Student: The target is a phage tail assembly chaperone from Tepidimonas, possibly just one domain: MDQQPATMAPQTVRVQLSSPIEINGAKVGYITMREPVWDDIIAARRNRTADEAERDVLLFASLTETPPEVIRRLPLRDVKRLQKAFDELSGEDFLP

The starting antibody Fv is: VH: QVQLQESGGGLVQPRGSLKLSCAASGFTFRFIVMNWVRQAPGKGLEWVARIHSKRNNYATYYADSVRDRFTISRDDSQSMLYLQMNNLKTEDTGIYYCVRFSYLTMELYWGQGTTLTVSS VL: DIQLTQSPSSLAVSAGEKVTMNCKSSQNVFYSPAGINFLAWYRQKPGQSPKLLIYWASMLQSGVPDRFTGSGSGTDFTLTISSVQAEDLAVYYCKQSYSLWTFGGGTKLEIK

This is the structural model for those sequences.
Amino acid sequence: MDQQPATMAPQTVRVQLSSPIEINGAKVGYITMREPVWDDIIAARRNRTADEAERDVLLFASLTETPPEVIRRLPLRDVKRLQKAFDELSGEDFLP
Amino acid sequence: QVQLQESGGGLVQPRGSLKLSCAASGFTFRFIVMNWVRQAPGKGLEWVARIHSKRNNYATYYADSVRDRFTISRDDSQSMLYLQMNNLKTEDTGIYYCVRFSYLTMELYWGQGTTLTVSS
Amino acid sequence: DIQLTQSPSSLAVSAGEKVTMNCKSSQNVFYSPAGINFLAWYRQKPGQSPKLLIYWASMLQSGVPDRFTGSGSGTDFTLTISSVQAEDLAVYYCKQSYSLWTFGGGTKLEIK
């Protein structure tokens, strides 16, 4: 077995939406979440007084390259799918 | 919502053995690093063990105080976490919690705990 | 293992007083690639599981009153409660997550 499979490109997770949404005039059935890095977590928590819902919106918007307004309007069932994707990408108790 | 429920605690004599279980629901267990943390009566918190997800080959880590006596394991198909405890000592007495961390909330999620008493 | 030493081990104050407690780490818990101190503070009220107050040494958790302040870096950390309230009766723990988790021994806060 080749020695380097674990150092390959960052993982992504495709999040299937319960119904299509419109992003920038295009109708899409899924959005793709990239693997988070520390800067994503830090940026989402920059406003020390924001509640958890707003922090989640900002975080998911950044990780999926989707406008925050679109994330805010998602059905809760699709928000749970985003949370599952985030857990898949970041479930490790990591560092150093 | 995240739920963790420990079971299997009891009274055991020194050098005895016991296996703890933790049933998980409300999240996709197979993706999540899981931990055991204990608290002796009237004492502080002590992290005990960790098991990673399949993505990291179920790697395990232990506190020095329990290494070689305790074994953490998981069954992802049943969303169960386990702690096999052997050669028990009175110092192992306490409440045992299964615990997950979330990068989404920065919070630890705790079960209600199960009590182990190691006494002659 | 990284040892965390908390002081004082206990204290008793009147409601409205300011409280300061300390956590000293045996090793540096500052992770320079991310610029993060992996030090958190938890409050454990009697009969309850610990609840996060402060993460990354100084970040206030959502829903935690702003009377709680975390400060410090590297190896020396402080939790301050600016005006103690009756509900603050608890044991306070620091925790590092720079490596395998360890907790401090706790500081017990009593309200007169």

Where do they meet?

Tutor: Along target helices bearing Trp38, Ile41, Ile42, Arg45, Asp56, Phe60 and Gln83 through Glu92, and the tail ending at Pro96. Numbering runs sequentially along each chain; antibody residues are marked VH or VL, and unmarked ones are the target's. All structures and outcomes here are computed predictions, not measurements.

Student: VH Val33 hydrogen-bonds backbone to backbone with Gly91, VH Leu104 rests against Phe60 and Phe86, and VL Ser62 grazes Glu52. Does VH Val33Glu/VH Leu104Asn/VL Ser62Lys improve binding?

Tutor: No, predicted binding is far worse, with no reliable pose. The glutamate may clash with acidic Glu92 and Asp93 nearby, but this round cannot separate the mutations.

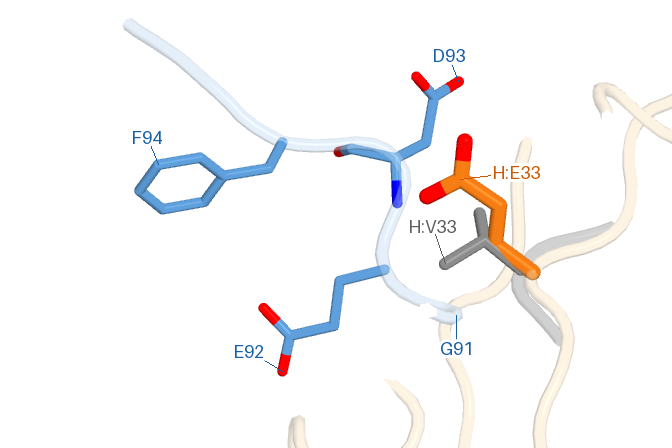
VH Val33Glu overlaid on the earlier pose near Gly91, Glu92 and Asp93, with the old side chain gray, the new orange and target residues blue. Dashes in these pictures mark polar contacts in a single prediction; a bond that most other predictions lack is treated as absent in the text.

Student: VH Val33 also touches Glu92 and Asp93, VH Arg55 salt-bridges Glu35, and VL Ile36 contacts Trp38 and Ile42. Is VH Val33Ile/VH Arg55Gly/VL Ile36Ser worth synthesizing for tighter binding?

Tutor: No, it is predicted to bind worse. The isoleucine meets Leu95, but glycine and serine contribute little contact, and salt bridges to Glu35, Asp87 and Asp93 disappear. Trimming two contacting side chains plausibly costs grip.

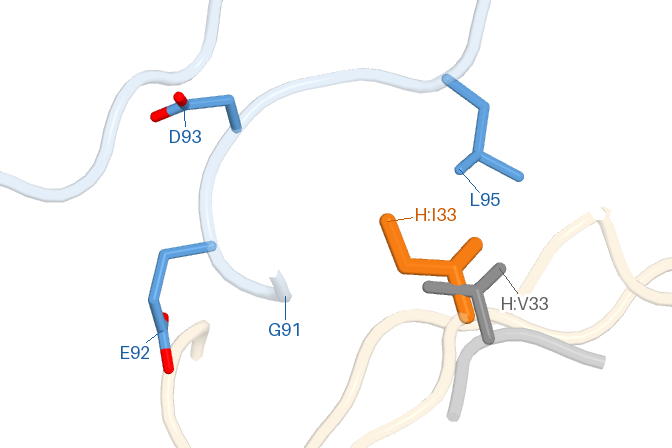
VH Val33Ile with Gly91, Glu92, Asp93 and Leu95.

Student: VH Arg55 and VH Arg100 pair with Glu35 and Asp87, while VL Phe38 leans on Trp38. Can I order VH Arg55Ser/VH Arg100Asn/VL Phe38Tyr without losing binding?

Tutor: No, predicted binding drops sharply, and no dependable pose emerges. Removing two positive charges facing acidic residues may be responsible.

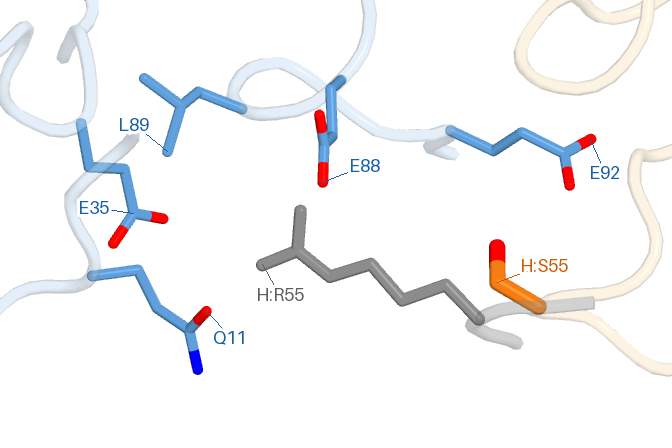
VH Arg55Ser with Glu35, Glu88, Leu89 and Glu92.

Student: VH Arg30 sits near the similarly charged Lys84. Would VH Arg30Lys be preferred over the working design, still our starting sequence?

Tutor: No, they are predicted to bind about equally. Lysine keeps the charge and makes no lasting contact, suggesting this position contributes little.

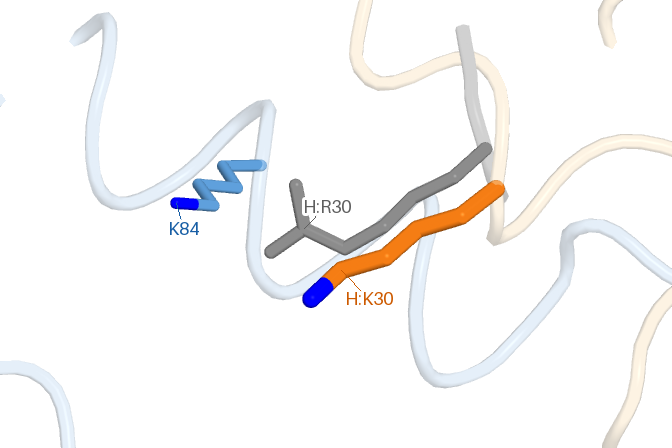
VH Arg30Lys with Lys84.

Student: Does VH Arg100Asn alone, replacing Asp87's salt-bridge partner, improve binding?

Tutor: No, predicted binding is worse. Asparagine makes no stable contact, and some packing elsewhere goes too. A long, positive side chain seems to suit this spot.

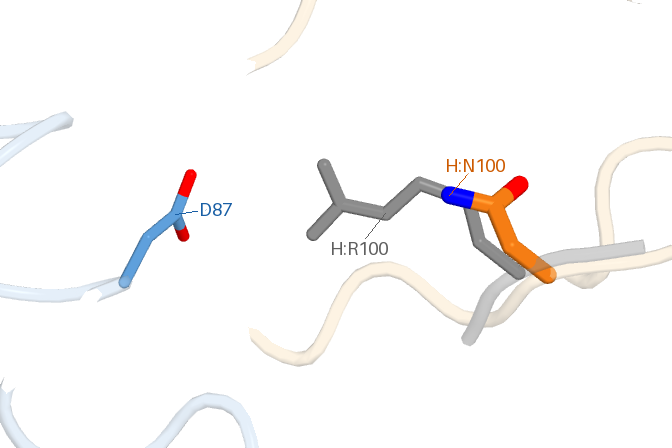
VH Arg100Asn with Asp87.

Student: VH Phe27 grazes Asp87, VH Tyr103 lies against Trp38, Phe86 and Ser90, and VL Trp101 hydrogen-bonds to Asp93. Is VH Phe27Lys/VH Tyr103Arg/VL Trp101Tyr worth making?

Tutor: No, it is predicted to bind far worse, and no trustworthy pose appears. Placing a charge among the target's aromatic rings is one possible cause.

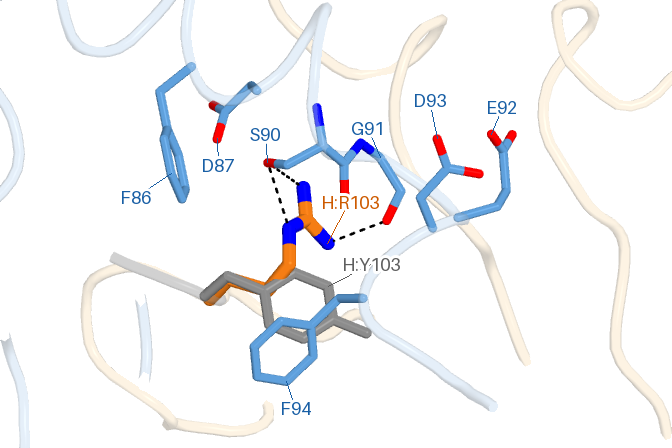
VH Tyr103Arg with Phe86, Ser90, Asp93 and Phe94.

Student: VH Arg50 pairs with Asp93, VH Arg55 with Glu35, and VL Tyr55 hydrogen-bonds to Arg45. Can I safely order VH Arg50Ser/VH Arg55Asp/VL Tyr55Phe?

Tutor: No, a large drop in binding is expected. Both VH positions lose contact, and phenylalanine still touches Arg45 but lacks the bonding hydroxyl. Making the antibody more negative beside an acidic surface probably contributes.

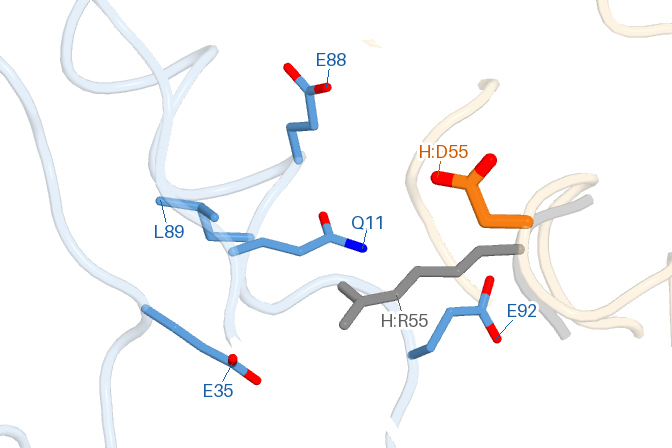
VH Arg55Asp with Glu35, Glu88, Leu89 and Glu92.

Student: VH Phe31 covers Lys84, Asp87 and Glu88, VH Asn35 has no regular partner, and VL Trp56 covers Trp38, Ile41 and Ile42. Would VH Phe31Asn/VH Asn35Tyr/VL Trp56Gly be preferred?

Tutor: No, the working design is predicted to bind far better. The pose shifts, with asparagine keeping only Glu88, tyrosine reaching Leu95 and glycine losing contact. The two lost rings likely helped seat the helices.

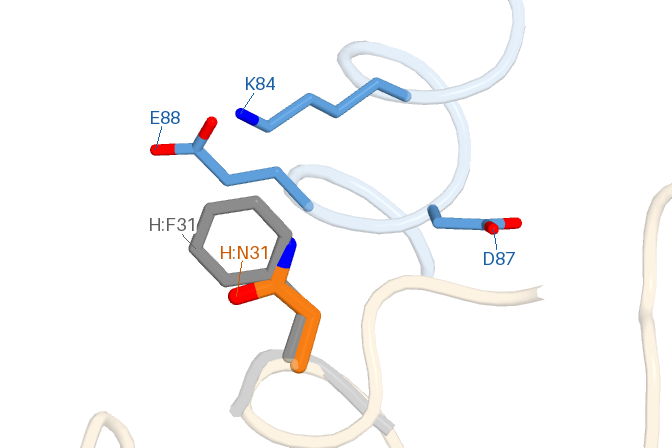
VH Phe31Asn with Lys84, Asp87 and Glu88.

Student: Besides packing against Trp38, Phe86 and Ser90, VH Tyr103 hydrogen-bonds to the Phe94 backbone. Does VH Tyr103Asp improve binding?

Tutor: No, it worsens predicted binding. Aspartate keeps Phe86 and hydrogen-bonds to Ser90, but gives up Trp38 and Phe94. One polar bond probably cannot repay putting a charge in greasy surroundings.

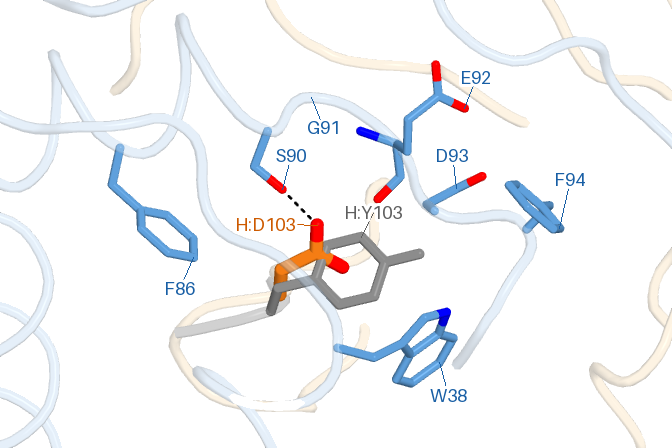
VH Tyr103Asp with Trp38, Phe86, Ser90 and Phe94.

Student: VH Leu104 touches Asp56, Phe60, Gln83 and Phe86, and its backbone bonds to Arg45. Is VH Leu104Lys worth synthesizing?

Tutor: No, it is predicted to bind worse. Lysine keeps those contacts and adds a salt bridge to Asp56 and a hydrogen bond to Gln83, though VH Arg100 loses Asp87. Stripping water from a charge beside two phenylalanines may cost more than the new bonds return.

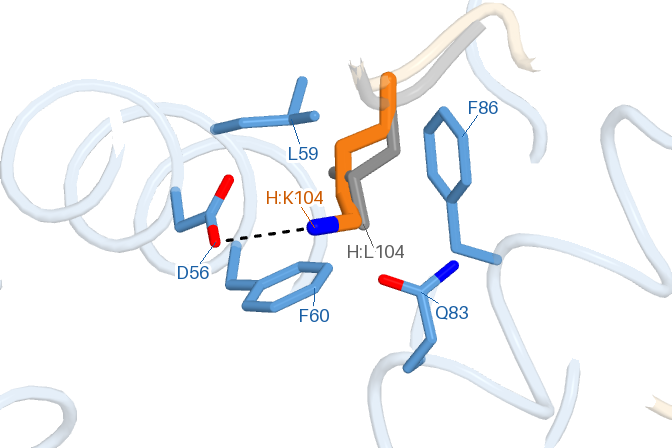
VH Leu104Lys with Asp56, Phe60, Gln83 and Phe86.

Student: Can I order VH Leu104Asn, at that same spot, without losing binding?

Tutor: Yes, predicted binding holds about steady. Asparagine hydrogen-bonds to Asp56 and Gln83 and keeps Phe86 and Arg45, so uncharged polarity seems tolerated. The Asp87 bridge goes here too, so its loss alone is unlikely to explain the lysine result.

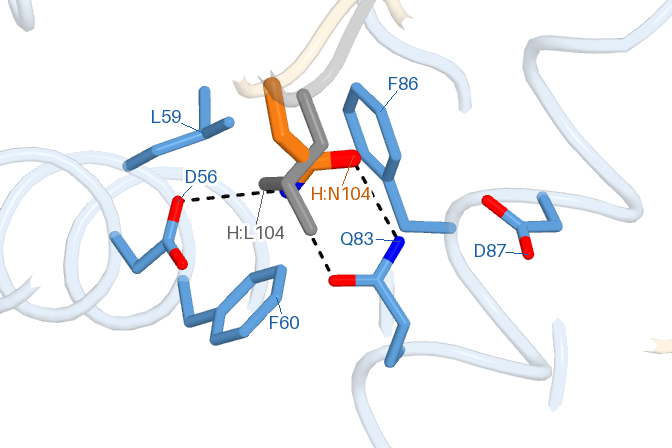
VH Leu104Asn with Asp56, Phe60, Gln83 and Phe86.

Student: Would VH Tyr103Leu, replacing the ring beside Trp38 and Phe86, be preferred?

Tutor: Yes, it is predicted to bind better and becomes the working design. Leucine contacts Trp38, Phe86 and now Ile41. A branched hydrocarbon apparently fits this nonpolar patch well enough to outweigh lost backbone bonds to Phe94 and, from VH Val33, Gly91.

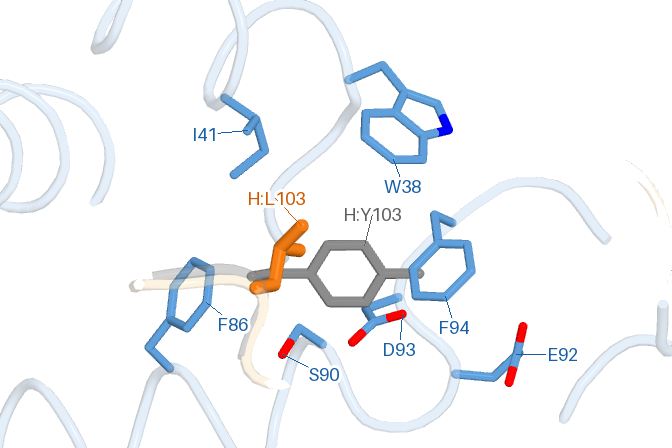
VH Tyr103Leu with Trp38, Ile41, Phe86 and Phe94.

Student: VL Met59 rests on Arg48. Does VL Met59Leu improve binding?

Tutor: No, the prediction is roughly neutral, so we leave it out. Leucine only brushes Arg45, and hydrogen bonds elsewhere to Arg45 and Glu92 lapse. Methionine's contact seems dispensable.

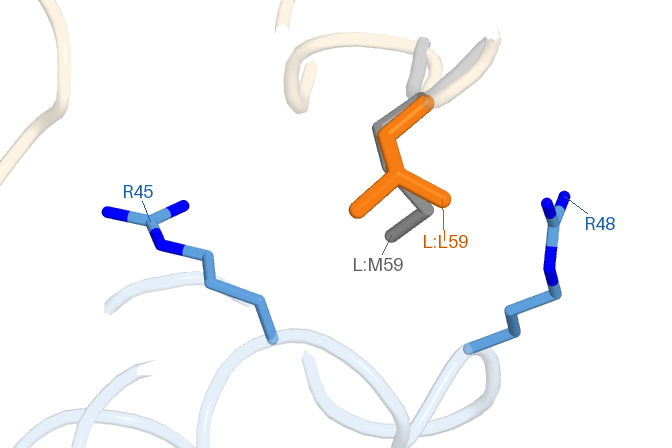
VL Met59Leu with Arg45 and Arg48.

Student: VH Arg55 now contacts Ala9, Glu35 and the Glu88 and Leu89 backbones. VH Phe101 has no stable partner, and VL Tyr98 skims Leu95 and Pro96. Is VH Arg55Lys/VH Phe101Pro/VL Tyr98Leu worth synthesizing?

Tutor: Yes, predicted binding improves, and all three join the working design. Lysine gives up Glu35 but keeps the Leu89 bond and lies against Glu92. Proline meets Leu95, while the leucine makes no lasting contact. VH Arg100 regains Asp87, and VL Lys95 bonds to the Pro96 backbone. The tail may sit better, but no single mutation can take credit.

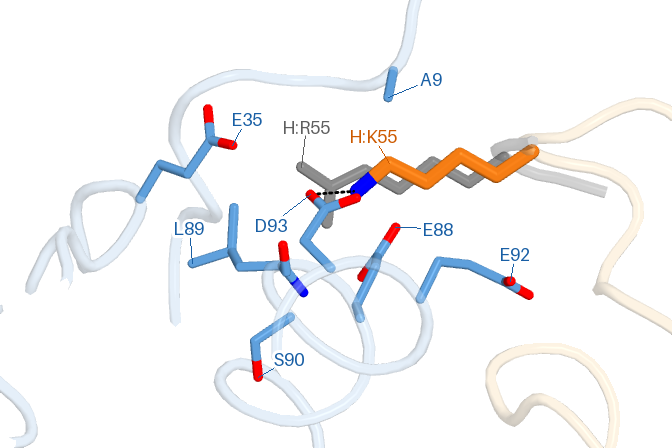
VH Arg55Lys with Glu35, Glu88, Leu89 and Glu92.

Student: VL Pro33 has no regular contact, VL Ile36 touches Trp38 and Ile42, and VL Met59 grazes Arg45 and Arg48. Can I order VL Pro33Asp/VL Ile36Leu/VL Met59Leu without losing binding?

Tutor: Yes, binding is expected to hold about steady, so the working design stays. Aspartate finds no partner, VL Leu36 keeps both contacts, and VL Leu59 rests on Arg45. The contacting positions stay nonpolar, which may explain the tie.

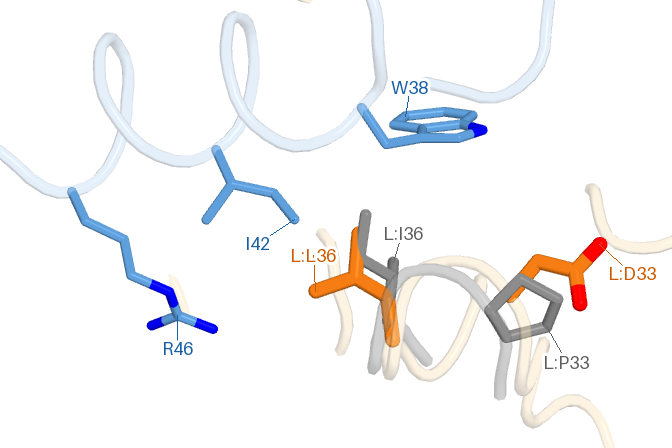
VL Ile36Leu and VL Pro33Asp with Trp38, Ile42 and Arg46.

Student: Which design comes out best?

Tutor: The one carrying VH Arg55Lys/VH Phe101Pro/VH Tyr103Leu/VL Tyr98Leu, with a confidently modelled interface and better predicted binding than the start: VH: QVQLQESGGGLVQPRGSLKLSCAASGFTFRFIVMNWVRQAPGKGLEWVARIHSKKNNYATYYADSVRDRFTISRDDSQSMLYLQMNNLKTEDTGIYYCVRPSLLTMELYWGQGTTLTVSS VL: DIQLTQSPSSLAVSAGEKVTMNCKSSQNVFYSPAGINFLAWYRQKPGQSPKLLIYWASMLQSGVPDRFTGSGSGTDFTLTISSVQAEDLAVYYCKQSLSLWTFGGGTKLEIK

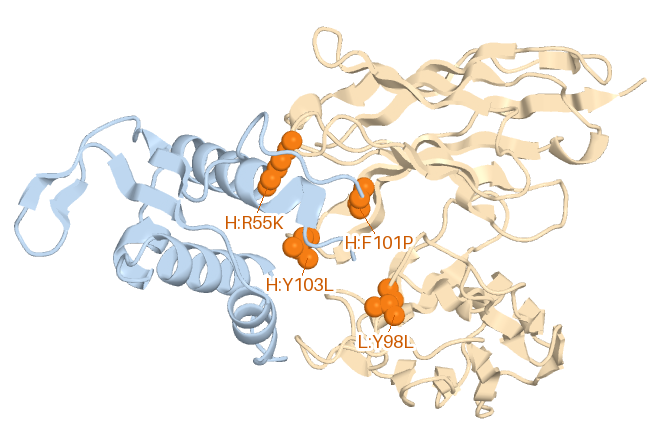
The final complex, with the target pale blue, the antibody pale orange and mutated side chains as orange spheres.

Student: What does this target want from a binder?

Tutor: The predictions favor nonpolar cover for Trp38, Ile41, Ile42 and Phe86. The clearest evidence is at VH 103, where leucine beats tyrosine and aspartate falls behind. VL Trp56, VL Phe38 and isoleucine or leucine at VL 36 complete that cover, while VH 104 accepts leucine or uncharged asparagine.

Around the acidic stretch, they favor VH Arg100 facing Asp87, VH Phe31 against the helix and a positive side chain at VH 55. In the final model, VH His52, VH Ser53 and VH Asn56 hydrogen-bond to Glu92, VH Pro101 meets Leu95, and VL Tyr55 holds Arg45.

Avoid charges at VH 103 and VH 104, even when they offer new bonds, and keep VH Arg100. Be wary of shrinking the contacting rings at VH 31 and VL 56 or adding acids at VH 33 and VH 55, though those warnings rest on combined mutations.